# Reading a Predicted Interface, One Mutation at a Time

The target is a DNA-binding NarL/FixJ family response regulator from Streptomycetaceae.

Target sequence: MHAGEAVVAPRLLTRLISTYVRTPGAARPVPVDLGGLTPREVEVWRLIATGLDNAGIARALEISLSTVKNHITCIFDKLAVRDRAQAVIAAYESGLVRAAEQP

Starting binder design: SISMNDLQREFREGFRALLREYREARRRGLDIEEVYEQIREFFREYYERIKEYKRETGDDDDDWDDDDFIDDFFFG

The predicted pose of the binder on its target:
Amino acid sequence: MHAGEAVVAPRLLTRLISTYVRTPGAARPVPVDLGGLTPREVEVWRLIATGLDNAGIARALEISLSTVKNHITCIFDKLAVRDRAQAVIAAYESGLVRAAEQP
Amino acid sequence: SISMNDLQREFREGFRALLREYREARRRGLDIEEVYEQIREFFREYYERIKEYKRETGDDDDDWDDDDFIDDFFFG
């Protein structure tokens, strides 16, 4: 019944979080050179972590959907994540998005 | 009658609860893979609700139908 037999994602995610959120304390800013993310890619990553879909990100940033998809591809590659769940976890653990920002 | 903003708020609230469990499991050295699978299932359910919302409200645009980023889309 496990769809994810030998799923590497949980071990990869633990390693990713350790790599990207190795900073002590929760209030530190995320370095812009985290895996080489550009400021725009960081902005897209933050919006992913708030629960927007790709169309919502495109509207929020006033860019095309294809541009959003290109950013997401680069973000996932640079963060070494396999899916959106991993990207969101990394954003919260790195301090890019704080849970206290939302009620 | 639920709005897109309501769905996104529910996402953030539900994810925060799961993230607390993930951090607790990690702190206690428990089976973090099971909590991670709960988080992945939570994301799958959330995006299924977005697709359903768009069908019900007639907001049926095509940009979401090729955006299967919960699966392997971004690992190829």

Every structure and every binding outcome here is a computational estimate drawn from predicted interfaces; none has been measured.

## Q8L/R12H/L19M

The starting design is the first best design so far. This variant changes three residues on the binder's helix 1. Q8 lies only at the edge of the target's T50, G51 and L52. R12 hydrogen-bonds to the backbone of T50 and packs against T50 and Q102, while L19 rests on Y92. What happens when they become leucine, histidine and methionine together?

Result: The variant is a far poorer predicted binder than the starting design, which stays the best design so far. The model finds no placement it trusts, so no new contacts can be read. Three mutations arrive at once, and nothing here shows which of them does the damage.

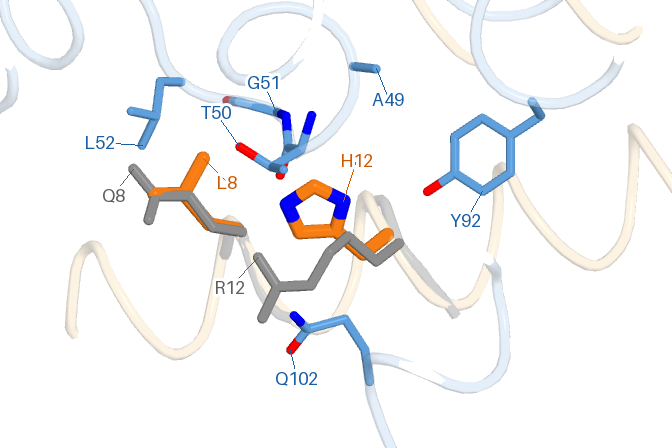
Close-up of Q8L and R12H, laid onto the earlier design's pose, with the old side chains gray, the new ones orange and target residues including T50, Y92 and Q102 blue. These views use one predicted model apiece and draw its polar contacts as dashes; the description keeps to bonds found in a majority of the models.

## D66T

D66 sits on the binder's helix 3, in a strongly acidic stretch, and makes no steady contact with the target. Threonine is similar in size but carries no charge. Does a mutation away from the interface matter?

Result: It does, by the model: the variant is less likely to bind, and the best design so far is unchanged. The predicted pose is no longer reliable. Since D66 touches nothing on the target, the contacts do not explain the loss.

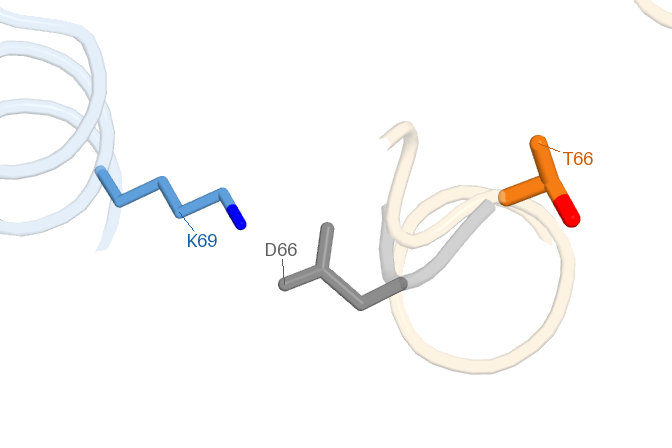
Close-up of D66T, laid onto the earlier design's pose, with the target's K69 drawn.

## R16D

R16, on the binder's helix 1, packs against the target's A99. Aspartate is shorter and reverses the charge. Can it hold this position?

Result: The variant is far inferior by the score, and the best design so far is kept. No dependable pose remains from which to read contacts. A likely reason is that a short, charged aspartate cannot replace the packing that arginine's longer chain gives against alanine.

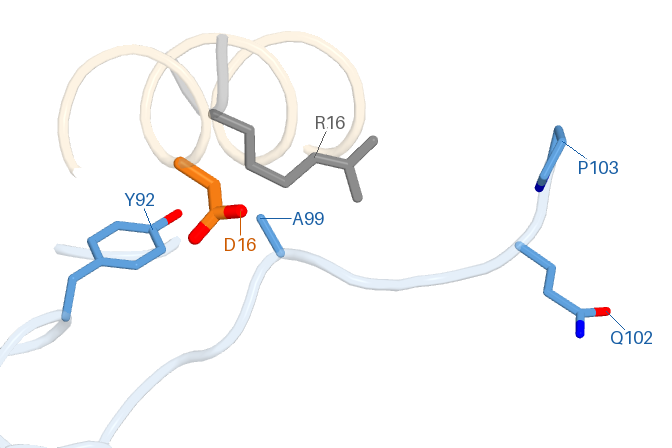
Close-up of R16D, with the target's Y92, A99, Q102 and P103 drawn.

## R12H/F73D/F74M

Here R12H returns in different company. In the best design so far, R12 still hydrogen-bonds to the backbone of the target's T50 and packs on T50 and Q102. F73 and F74 lie in the binder's C-terminal loop, with no steady target contact. How does the variant compare when they become aspartate and methionine?

Result: This is a better predicted binder, and it becomes the best design so far. H12 keeps its packing on T50 but loses the hydrogen bond and the contact with Q102. D73 and M74 still touch nothing steadily, and the whole pose shifts. The listed contacts do not account for the gain, and the three mutations cannot be separated. The result does show that R12H can sit in an improved design.

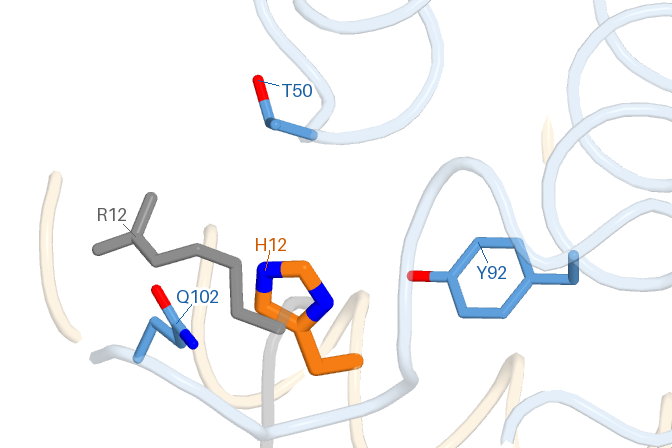
Close-up of R12H, with the target's T50, Y92 and Q102 drawn.

## F15L/R23I

Both residues are on the binder's helix 1. F15 packs against the target's V88, I89 and Y92, and R23 just reaches E93. Leucine keeps position 15 nonpolar but removes the ring; isoleucine removes the positive charge at 23. Is the pair tolerated?

Result: By the model, the variant is much less likely to bind, so the best design so far stands. The prediction gives no firm pose. Isoleucine cannot pair with the acidic E93 as arginine can, which may contribute, but the share due to each mutation is unknown.

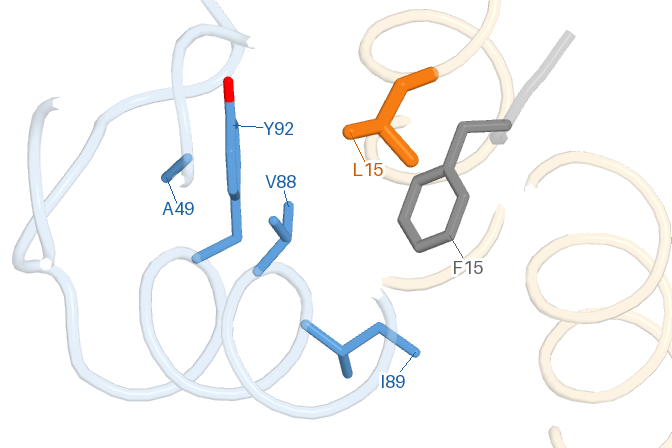
Close-up of F15L, with the target's A49, V88, I89 and Y92 drawn.

## F43W

F43, on the binder's helix 2, packs against the target's R84, A85 and V88. Tryptophan is also aromatic, but larger. Does more ring surface help?

Result: The variant ranks far below the best design so far, which does not change. Its interface is no longer predicted with confidence. As this is a single mutation, the loss belongs to it; the probable reason is that the larger side chain does not fit the space phenylalanine fills.

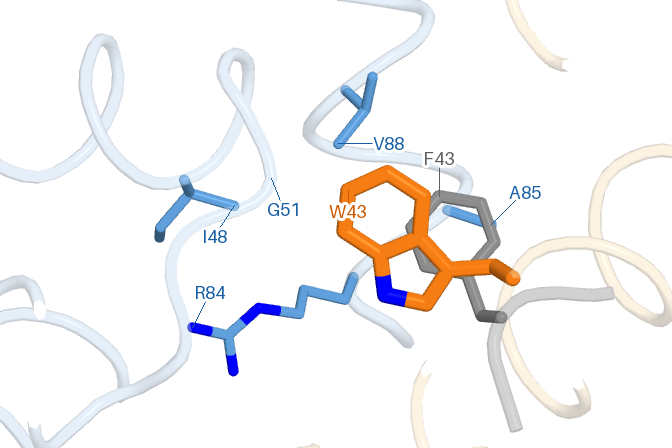
Close-up of F43W, with the target's I48, G51, R84, A85 and V88 drawn.

## F43R

The same position is now tested with a long, positively charged side chain. F43 still packs against the target's R84, A85 and V88. What does arginine do in its place?

Result: It makes a far poorer predicted binder, and the best design so far is retained. Again the model offers no convincing pose. Arginine would bring a positive charge close to the target's own R84 and give up a nonpolar ring beside A85 and V88, which plausibly explains the loss.

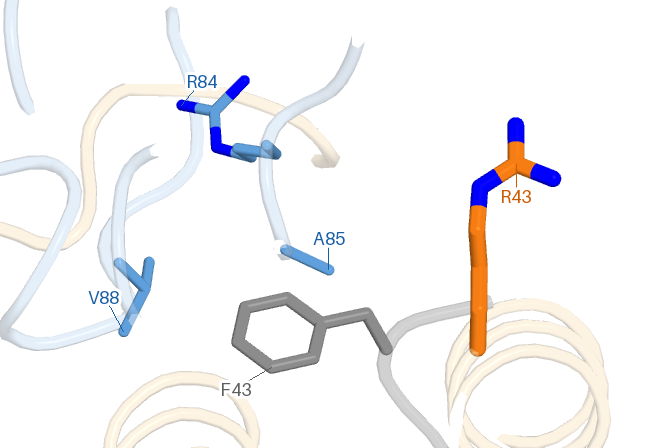
Close-up of F43R, laid onto the earlier design's pose, with the target's R84, A85 and V88 drawn.

## D65P

D65, on the binder's helix 3, makes only slight contact with the target's N54. Proline removes its charge and also restrains the backbone. Does the interface notice?

Result: Hardly. The variant is about as likely to bind, by the model, as the best design so far, which is kept. P65 now packs against the target's K69. Since the original contact was slight, exchanging it for another at the edge may simply count for little.

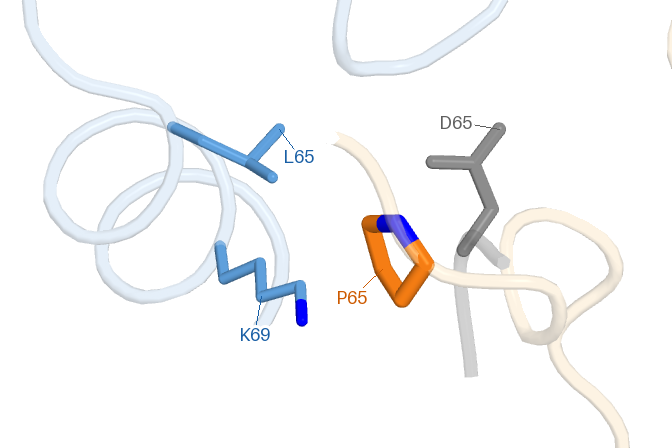
Close-up of D65P, with the old binder laid onto the new pose and the target's L65 and K69 drawn.

## R40N

On the binder's helix 2, R40 forms a salt bridge with the target's D83. Asparagine is polar but shorter and uncharged. Is polarity enough here?

Result: The variant is inferior by the score, and the best design so far remains. N40 only grazes D83 and A85, the pose shifts, and Y47 of the binder loses its hydrogen bond to the backbone of the target's L52. The likely cause is the lost charge pairing, since asparagine cannot form a salt bridge with D83.

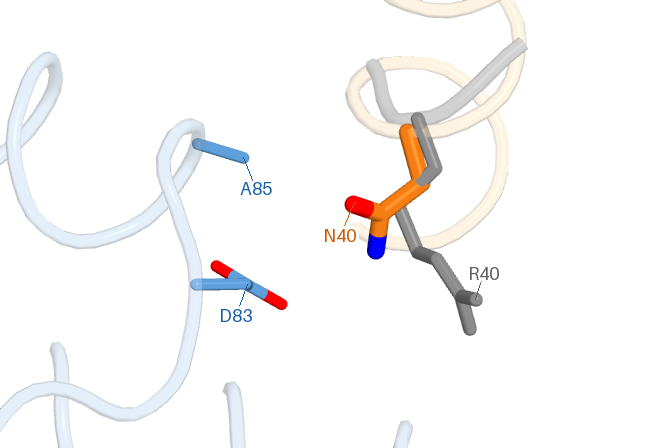
Close-up of R40N, with the old binder laid onto the new pose and the target's D83 and A85 drawn.

## R16L/G76Q

Position 16 is tested again, now in the best design so far, where R16 packs against the target's A100. Leucine is nonpolar and uncharged. G76, at the binder's C-terminal end, touches nothing steadily and becomes glutamine. Where does this pair land?

Result: The variant is a better predicted binder and becomes the best design so far. L16 packs on the target's Y92 and A99, while Q76 still has no steady contact. A nonpolar leucine suits those two neighbors, which may be the reason, though G76Q came along and its share is not isolated.

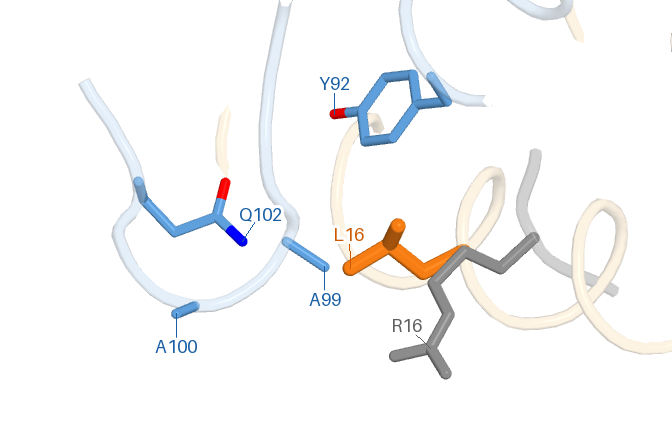
Close-up of R16L, with the target's Y92, A99, A100 and Q102 drawn.

## H12D/L16R/M74F

This variant takes L16 back to arginine, places an acid at H12 and returns M74 to phenylalanine. H12 lies loosely near the target's Y92 and Q102, L16 packs on Y92 and A99, and M74 has no steady contact. What do the three do together?

Result: The variant is far less likely to bind, by the model, and the best design so far holds. D12 stays at the edge of Y92 and Q102. R16 keeps A99 but loses Y92, and F74 packs on the target's I72 and F76. The pose shifts: F75 gains R82, but F43 loses R84 and D65 loses a salt bridge with K69. Less nonpolar packing at 16 is one plausible factor among several.

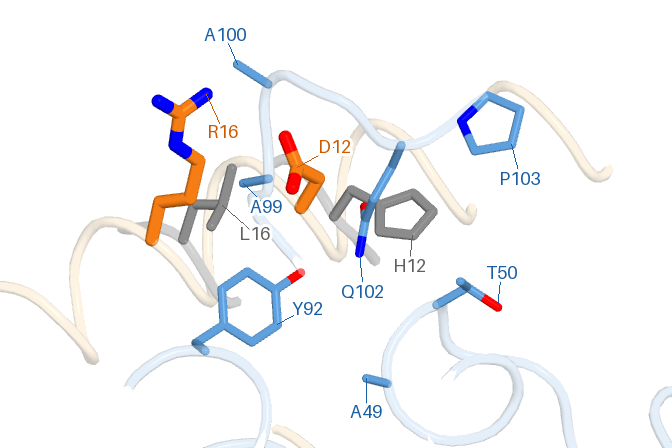
Close-up of H12D and L16R, with target residues including T50, Y92, A99 and Q102 drawn.

## F15M

F15 packs against the target's V88, I89 and Y92. Methionine is nonpolar and flexible but has no ring. Does position 15 need an aromatic side chain?

Result: Not according to this prediction: the variant scores level with the best design so far, which is not replaced. M15 keeps V88 and Y92 but loses I89. Elsewhere on the binder, Q8 gains a hydrogen bond to the backbone of T50, F11 reaches V88 and L19 reaches I89, while Y22 loses I89. Methionine's nonpolar character probably preserves most of what the site needs.

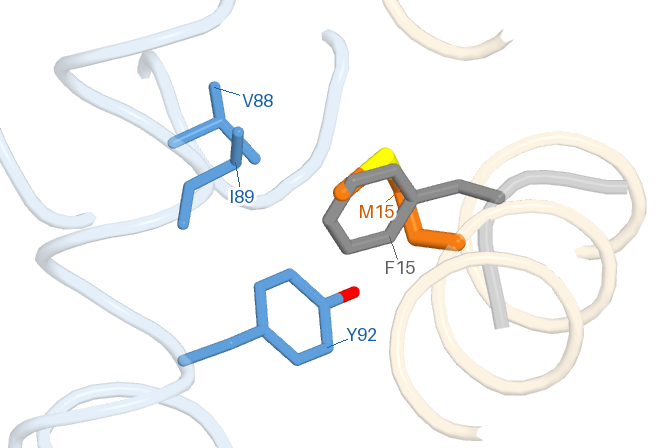
Close-up of F15M, with the target's V88, I89 and Y92 drawn.

## L16F/R23E

L16 packs on the target's Y92 and A99, and R23 packs on and forms a salt bridge with E93. The mutations put a bulkier aromatic at 16 and an acid at 23. Can the interface absorb both?

Result: The variant is a far poorer predicted binder, leaving the best design so far in place. No trustworthy pose emerges. Glutamate at 23 would set a negative charge near the negative E93, a likely penalty, but the effect of L16F cannot be told apart from it.

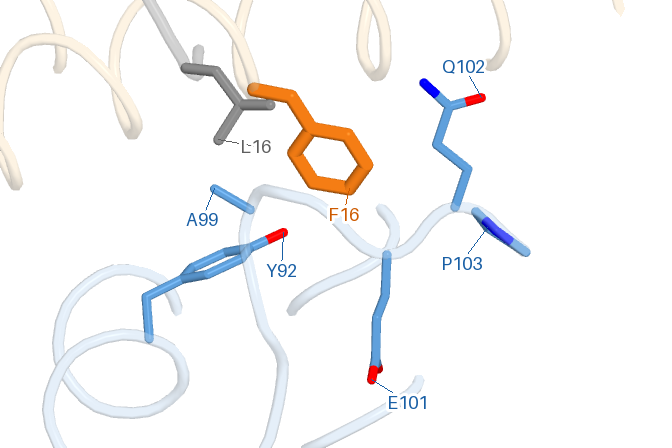
Close-up of L16F, with the target's Y92, A99, E101, Q102 and P103 drawn.

## Y47V

Y47, on the binder's helix 2, packs on the target's D53 and R84, and hydrogen-bonds to R84 and to the backbone of L52. Valine is small and nonpolar. How much depends on the tyrosine?

Result: A great deal, by the model. The variant is far inferior by the score, and the best design so far is unchanged. The predicted pose loses its reliability. Valine has neither the ring nor the hydroxyl group, so it can supply neither the same packing nor the hydrogen bonds, which fits the size of the loss.

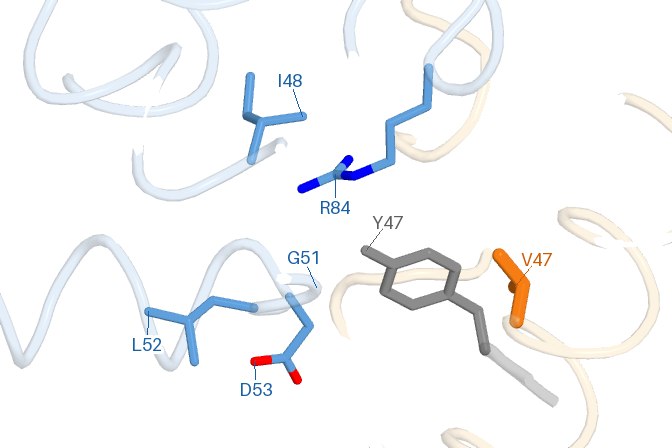
Close-up of Y47V, with the target's I48, G51, L52, D53 and R84 drawn.

## F11Y/E37Y/R40I

F11, on the binder's helix 1, packs on the target's T50 and G51. E37, on helix 2, has no steady contact. Its neighbor R40 forms a salt bridge with D83, although the target's like-charged R82 is also close. Does replacing them with two tyrosines and an isoleucine pay off?

Result: The variant falls far below the best design so far, which is kept, and the model has no confidence in its pose. Isoleucine cannot form the salt bridge with D83, a probable part of the loss. The two tyrosines remain unjudged.

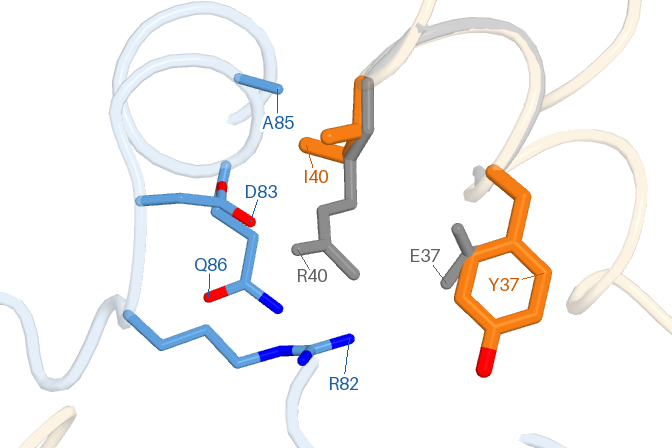
Close-up of E37Y and R40I, laid onto the earlier design's pose, with the target's R82, D83, A85 and Q86 drawn.

## Y46H

Y46, on the binder's helix 2, packs on the target's G51 and hydrogen-bonds to its backbone. Histidine is smaller and can also hydrogen-bond. Is it an adequate substitute?

Result: The variant is superior by the score and becomes the best design so far. H46 keeps the hydrogen bond to the backbone of G51 but not the packing. Q8 gains hydrogen bonds to T50, one of them to its backbone, and packs on L52, while I39 loses I89. The gain belongs to this single mutation, and the added polar contacts at Q8 are its likeliest source.

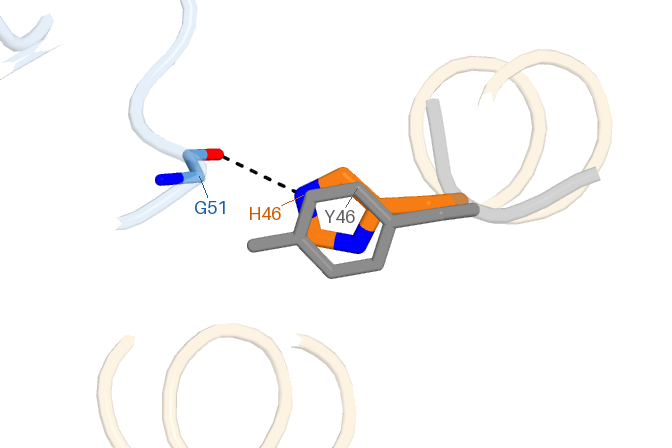
Close-up of Y46H, with the target's G51 drawn.

## F43Y/Y47F/M74I

Two neighboring aromatics on the binder's helix 2 trade identities. F43 packs on the target's R84, A85 and V88. Y47 packs on G51, D53 and R84, and hydrogen-bonds to R84 and to the backbone of L52. M74, in the loop, packs on R82 and becomes isoleucine. Does the exchange come out even?

Result: No; this is a poorer predicted binder, and the best design so far stays. Y43 keeps all three of its neighbors. F47 keeps D53 and R84 but loses G51 and both hydrogen bonds, and I74 only brushes I72. Phenylalanine has no hydroxyl group, so the lost hydrogen bonds are a likely cause, though the mutations were not tested separately.

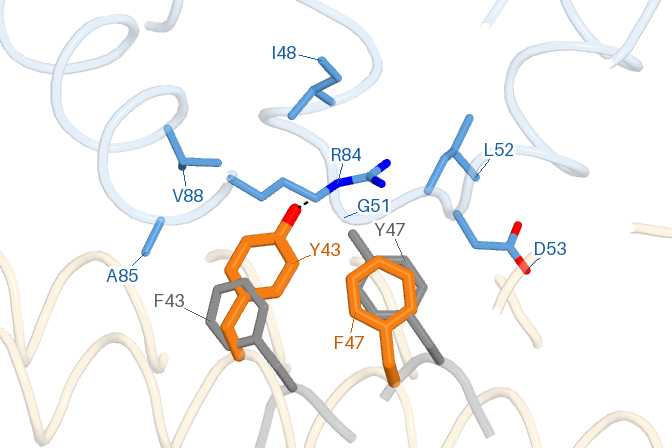
Close-up of F43Y and Y47F, with target residues including L52, D53, R84, A85 and V88 drawn.

## D67E

D67, on the binder's helix 3, has no steady contact with the target. Glutamate keeps the negative charge and adds a little length. Does that change anything?

Result: Very little: the variant is predicted to bind about as well as the best design so far, which is retained. E67 also touches nothing steadily. The pose shifts and M74 loses its packing on R82, yet the prediction stays level. Keeping the charge may be why the change is so mild.

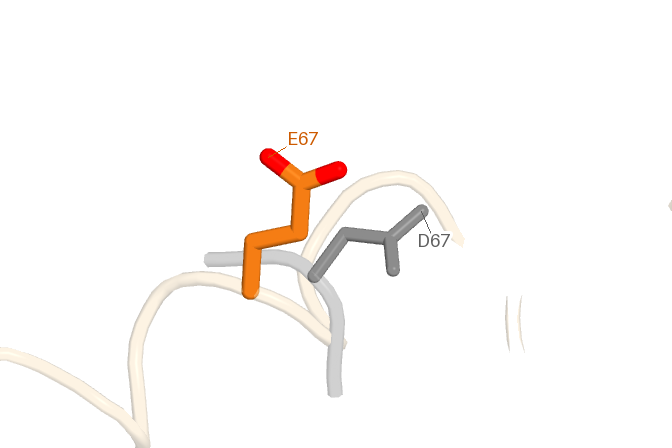
Close-up of D67E, with no target residue close enough to be drawn.

## The overall best design

The overall best is the Y46H variant, which also carries R12H, R16L, F73D, F74M and G76Q. It is a far better predicted binder than the starting design, though whether it binds in reality is unknown.

Final binder sequence: SISMNDLQREFHEGFLALLREYREARRRGLDIEEVYEQIREFFREHYERIKEYKRETGDDDDDWDDDDFIDDDMFQ

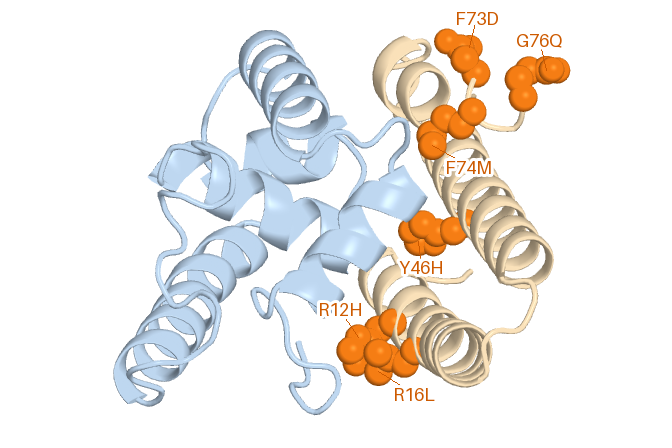
The whole final complex, with the target pale blue, the binder pale orange and the side chains that differ from the start shown as orange spheres.

## What this target wants from a binder

The predictions favor two binder helices that combine nonpolar packing with a few well-placed polar contacts.

On helix 1, position 15 needs a nonpolar side chain against the target's V88 and Y92; phenylalanine and methionine score alike, while leucine was tried only alongside R23I. Position 16 appears to favor leucine beside Y92 and A99. Aspartate fails there on its own, while the cases for leucine and against phenylalanine rest on combined mutations. F11 and L19 add packing on T50, G51 and Y92, and Q8 offers hydrogen bonds to T50. R23 pairs with E93, so an acid there is a poor prospect, though it was never tested alone.

On helix 2, position 43 wants a phenylalanine-sized nonpolar ring against R84, A85 and V88: tryptophan and arginine both fare far worse. Position 47 wants tyrosine, for both its ring and its hydrogen bonds; valine is a heavy loss. Position 40 wants a positive charge facing D83, since asparagine weakens the prediction. Position 46 favors histidine, which keeps the hydrogen bond to the backbone of G51. K54 supplies another salt bridge, with D53, but was never varied.

Avoid, then, placing positive charge beside R84, negative charge beside E93, or uncharged residues opposite D83. Treat the acidic helix 3 with care as well: D65P and D67E change little, yet D66T is costly for reasons the contacts do not reveal.